The target is a DUF3859 domain-containing protein from Betaproteobacteria, and the sequence here may cover just one domain. Its site is built mostly from strands, with aromatic and aliphatic side chains lying among lysines and arginines.

Target sequence: MTKFVFFCRSSFLLLCFFCSSGIAGQEAKITEYGIYNDARELIKQTKVVPADQIVRFGFCFEVFVNFFDDNKYMLTQTLVHPEILDDGGWPNKGYNVPRKFKVVNGTAFGCVGYNARAEKEAPAGEWVFSLSDGSDELVQFKFILK

Starting minibinder: MEIELLDKDGNKVYFPADLDDDDLIKFLGFDDDDDDDFDPNKVYDLQKKIRKQSEDEVPNLKSAYLTAEVDGDRYEITLNFYDSDDDDN

The binder's second helix rests on target Y95, V97 and Y114, while its fourth strand runs beside target N96 and P98. All structures are modelled, and every effect on binding comes from a computed interface score rather than an experiment. Each candidate is compared with the template, the best design so far.

## Candidate 1

Problem: What does D86Y do in the binder's tail?

Solution: It scores about level with the template. Aspartate only grazes target K93, and tyrosine finds no lasting partner. D86 stays.

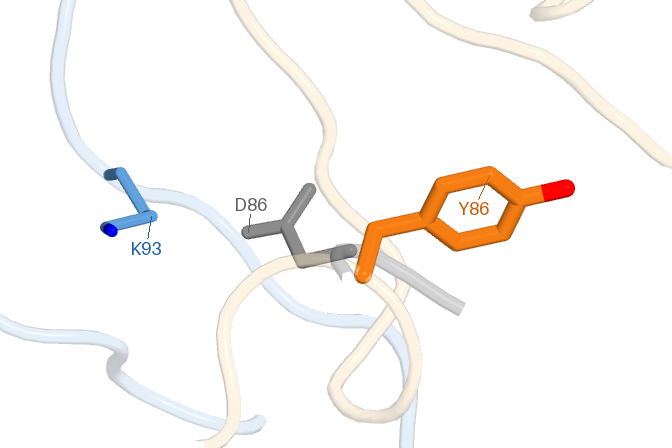
D86Y near target K93, with the old side chain gray, the new one orange and target residues blue. The close-ups each come from a single predicted structure, whose polar contacts are dashed; the description keeps to bonds found in a majority of the models.

## Candidate 2

Problem: Does removing a loop charge with D36S matter?

Solution: The score hardly moves. Either side chain just brushes target R40, and the template keeps D36.

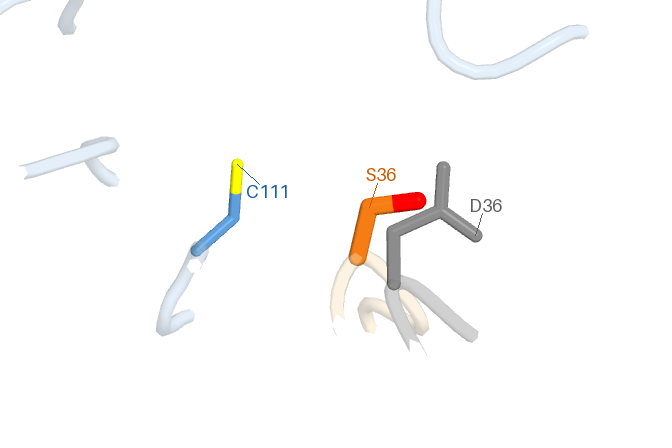
D36S with target C111.

## Candidate 3

Problem: What if E76K reverses a charge on the fourth strand?

Solution: The result is a near tie, so E76 remains. Both residues merely skim target N96 and P98, probably too lightly for charge to count.

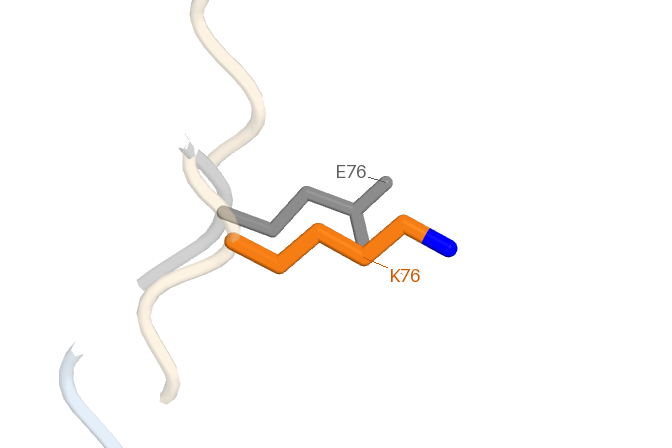
E76K, with no target residue close enough to draw.

## Candidate 4

Problem: How does an aromatic loop mutation, D37Y, fare?

Solution: It scores alongside the template and is not kept. Unlike aspartate, tyrosine lies against target R40 and R56, and binder D36 gains a backbone hydrogen bond with target C111. However, binder T78 loses its hold on target N96, so gains and losses may cancel.

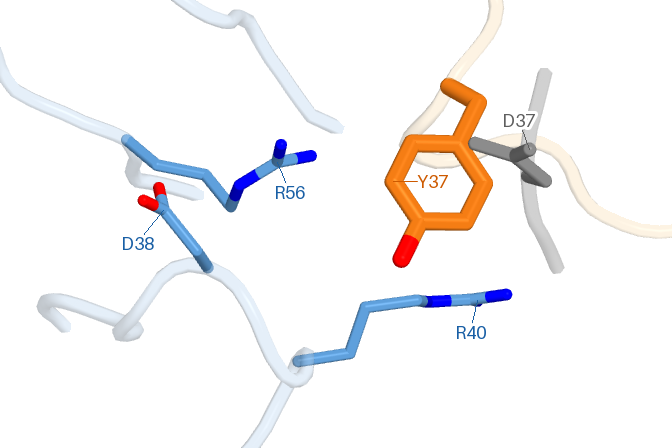
D37Y with target D38, R40 and R56.

## Candidate 5

Problem: What follows when L61R puts a positive charge in a loop?

Solution: The score is essentially unchanged, and L61 stays. Neither residue holds a target contact. Elsewhere, binder Y75 leaves target P98 and binder T78 rearranges at target N96, without evident cost.

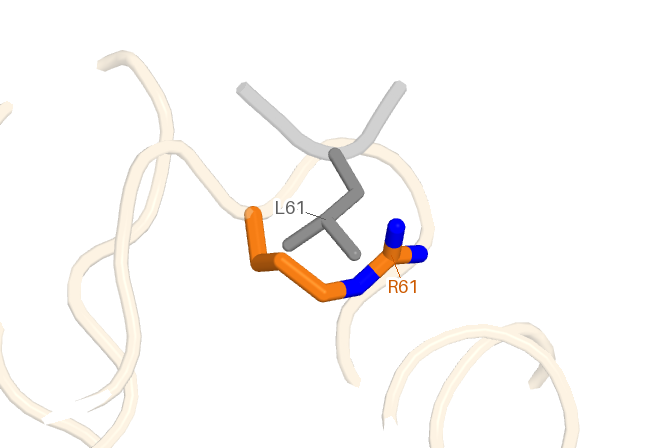
L61R, with no target residue within drawing range.

## Candidate 6

Problem: Does shortening a second-helix side chain with R51N make a difference?

Solution: It roughly matches the template, which keeps R51. Both residues rest on target W90, suggesting that this contact needs no positive charge.

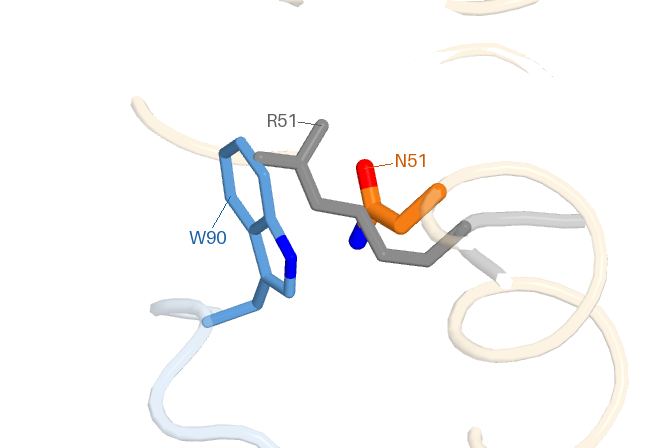
R51N beside target W90.

## Candidate 7

Problem: What comes of L61E/D73E, placing glutamates in a loop and the fourth strand?

Solution: The pair scores far below the template and is dropped. Beforehand, binder L61 has no stable contact and D73 forms a salt bridge with target K100. Afterward, the binder cannot be placed reliably, so contacts cannot explain the fall, and neither mutation can be singled out.

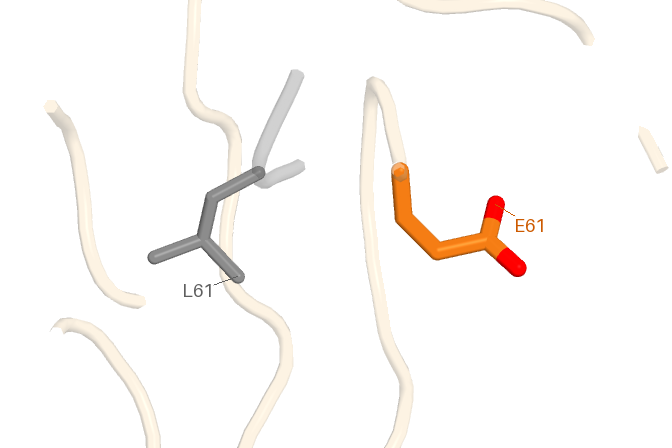
L61E, with the variant laid onto the template's pose and no target residue near enough to draw.

## Candidate 8

Problem: How does a more flexible side chain, I77M, do on the fourth strand?

Solution: It comes out about even, so I77 is retained. Methionine settles against target V97, which isoleucine only grazes. But the pose shifts, parting binder Y44 from target Y114 and binder T78 from target N96, which may offset the gain.

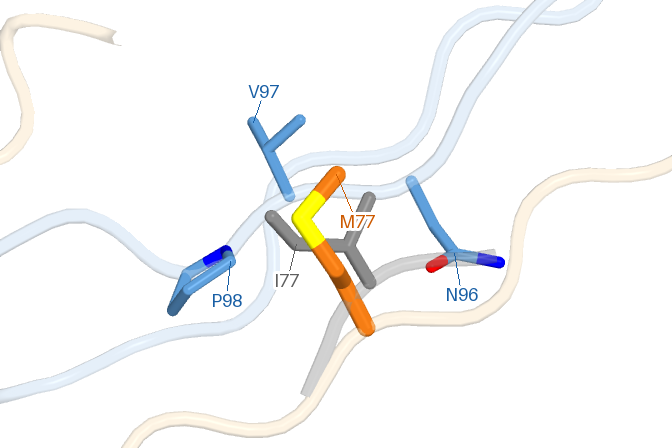
I77M with target N96, V97 and P98.

## Candidate 9

Problem: What happens with P40N/Q47F, both in the second helix?

Solution: This candidate scores above the template and replaces it. Binder N40 keeps proline's contacts with target Y95 and Y114 and adds a hydrogen bond to the backbone of target N115, something proline's side chain cannot offer. Binder F47 trades glutamine's hydrogen bond to the target G94 backbone for packing against target N92 and Y95, a natural role for an aromatic ring.

Binder F38 also moves from target V97 and R99 to target Y36, R56 and F57. Any of these changes could contribute, and the two mutations cannot be credited separately.

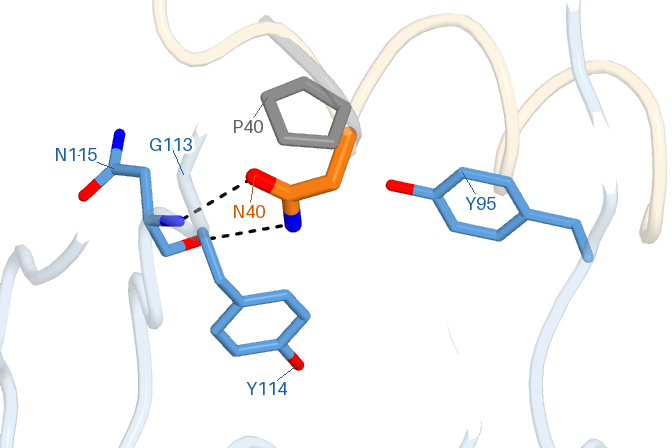
P40N with target Y95, G113, Y114 and N115.

## Candidate 10

Problem: Does losing a loop hydroxyl through Y82F register?

Solution: There is no real change in score, and Y82 stays. Tyrosine leans on target P91, whereas phenylalanine only brushes target P91, N92 and K93, so that packing appears to count for little.

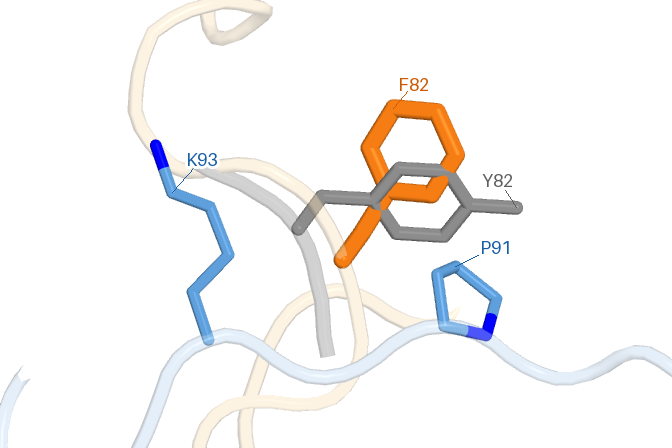
Y82F near target P91 and K93.

## Candidate 11

Problem: What does trimming one carbon with I50V do in the second helix?

Solution: It scores above the template and is carried forward. Neither side chain steadily touches the target. Binder D37 gains a backbone hydrogen bond to target R99, hinting at an indirect effect, but the contacts leave the cause unsettled.

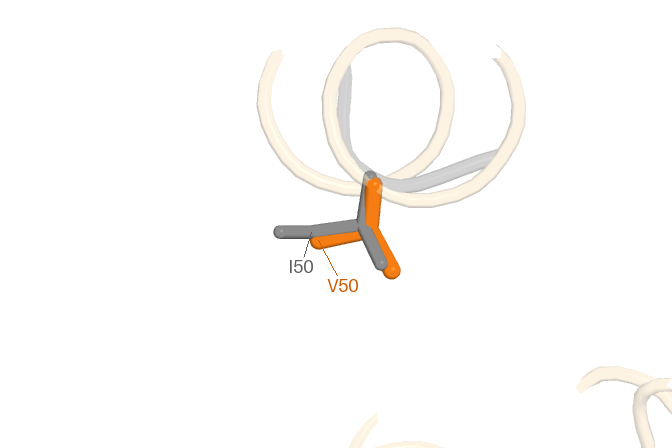
I50V, with no target residue close enough to show.

## Candidate 12

Problem: What if F38Y adds a hydroxyl in the loop before the second helix?

Solution: The score falls below the template's, so F38 stays. Phenylalanine nestles among target Y36, R56, F57, G58, C111, V112 and G113, with a backbone hydrogen bond to target N115. Tyrosine instead lies against target R99 and G113, and salt bridges from binder D33 and D36 to target K72 and R56, respectively, disappear. The snug site plausibly lacks room or a partner for the hydroxyl.

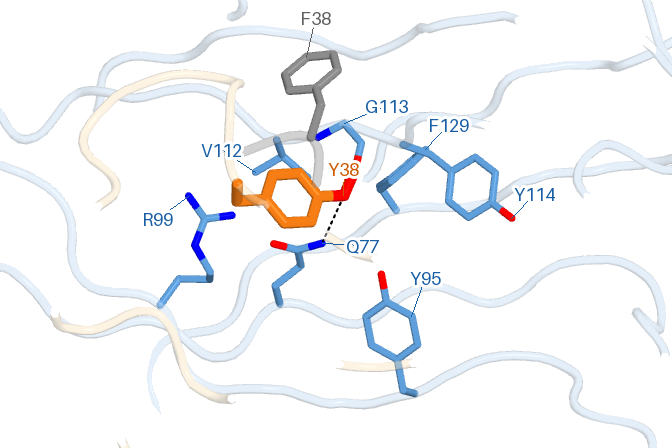
F38Y, with the old binder laid onto the new pose, among target residues including Y95, R99, V112, G113 and Y114.

## Candidate 13

Problem: How does the second helix respond to V43A?

Solution: The candidate lands far below the template and is discarded. Valine spans target Y95 and V97, while alanine reaches only Y95. Other losses include the hydrogen bond from binder Y44 to target Y114. Valine's branched side chain likely fills a hydrophobic space and steadies its neighbours.

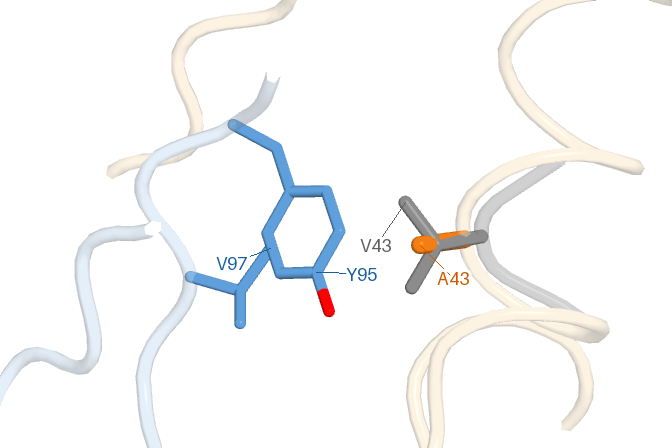
V43A with target Y95 and V97.

## Candidate 14

Problem: What does Y82K, exchanging a loop ring for a charged chain, bring?

Solution: It scores on a par with the template and is not adopted. Lysine rests on target P91 as tyrosine does, so a ring seems optional here.

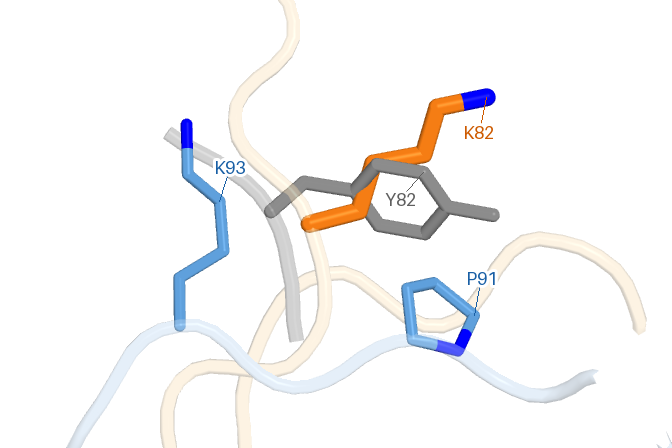
Y82K near target P91 and K93.

## Candidate 15

Problem: How does the smaller side chain of I77V fare on the fourth strand?

Solution: Scoring above the template, it becomes the new one. Isoleucine by now contacts target V97 and P98, and valine keeps only V97. Binder L28 moves onto both target residues and binder F30 reaches target K100, although salt bridges from binder D37 and D73 to target R99 and K100 are lost. Unlike methionine, valine retains strand-favoring branching while freeing space, which may let neighbours close in.

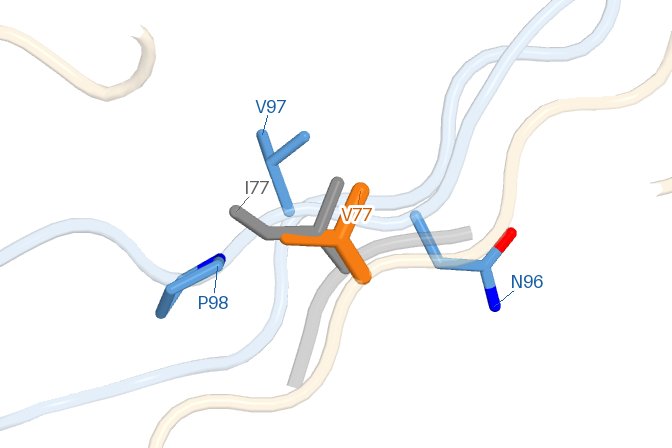
I77V with target N96, V97 and P98.

## Candidate 16

Problem: What results from D21P/E55V, in the first and second helices?

Solution: Together they score far below the template and are set aside. Binder E55 lies against target W90, a contact valine loses, and binder F38 and V77 lose target C111 and V97, respectively. Binder position 21 has no stable contact either way, though proline can distort a helix. Either mutation, or both, could be responsible.

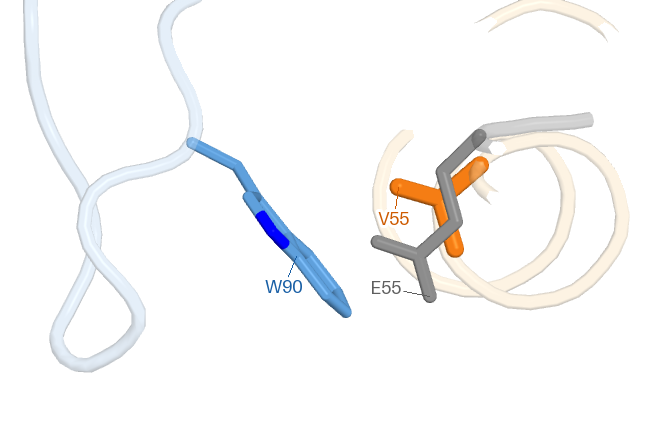
E55V beside target W90.

## What the target wants

The best design carries P40N/Q47F/I50V/I77V and scores far above the start, with a confidently predicted interface.

Final sequence: MEIELLDKDGNKVYFPADLDDDDLIKFLGFDDDDDDDFDNNKVYDLFKKVRKQSEDEVPNLKSAYLTAEVDGDRYEVTLNFYDSDDDDN

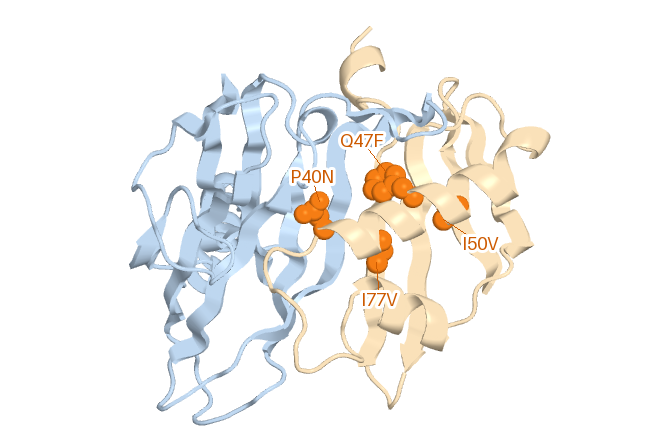
The final complex, with the target pale blue, the binder pale orange and side chains that differ from the start as orange spheres.

The predictions favor a closely fitted, largely nonpolar centre: binder F38 in the site around target F57 and V112, V43 across target Y95 and V97, and a compact V77 beside target V97. They also favor binder N40 and F47 as a pair, supplying a hydrogen bond to target N115 and a ring against target Y95, along with valine at binder position 50, which makes no steady contact itself.

Around this centre, binder Y44 hydrogen-bonds to target H81 and Y114, the fourth strand pairs with the target backbone, and binder D36, D37 and D39 meet target R56, R40 and R117. These contacts are modelled, but none is shown to be essential.

For predicted binding, avoid tyrosine at binder position 38, alanine at 43, and the combinations L61E/D73E and D21P/E55V. The substitutions tried at binder positions 51, 76, 82 and 86 make little difference.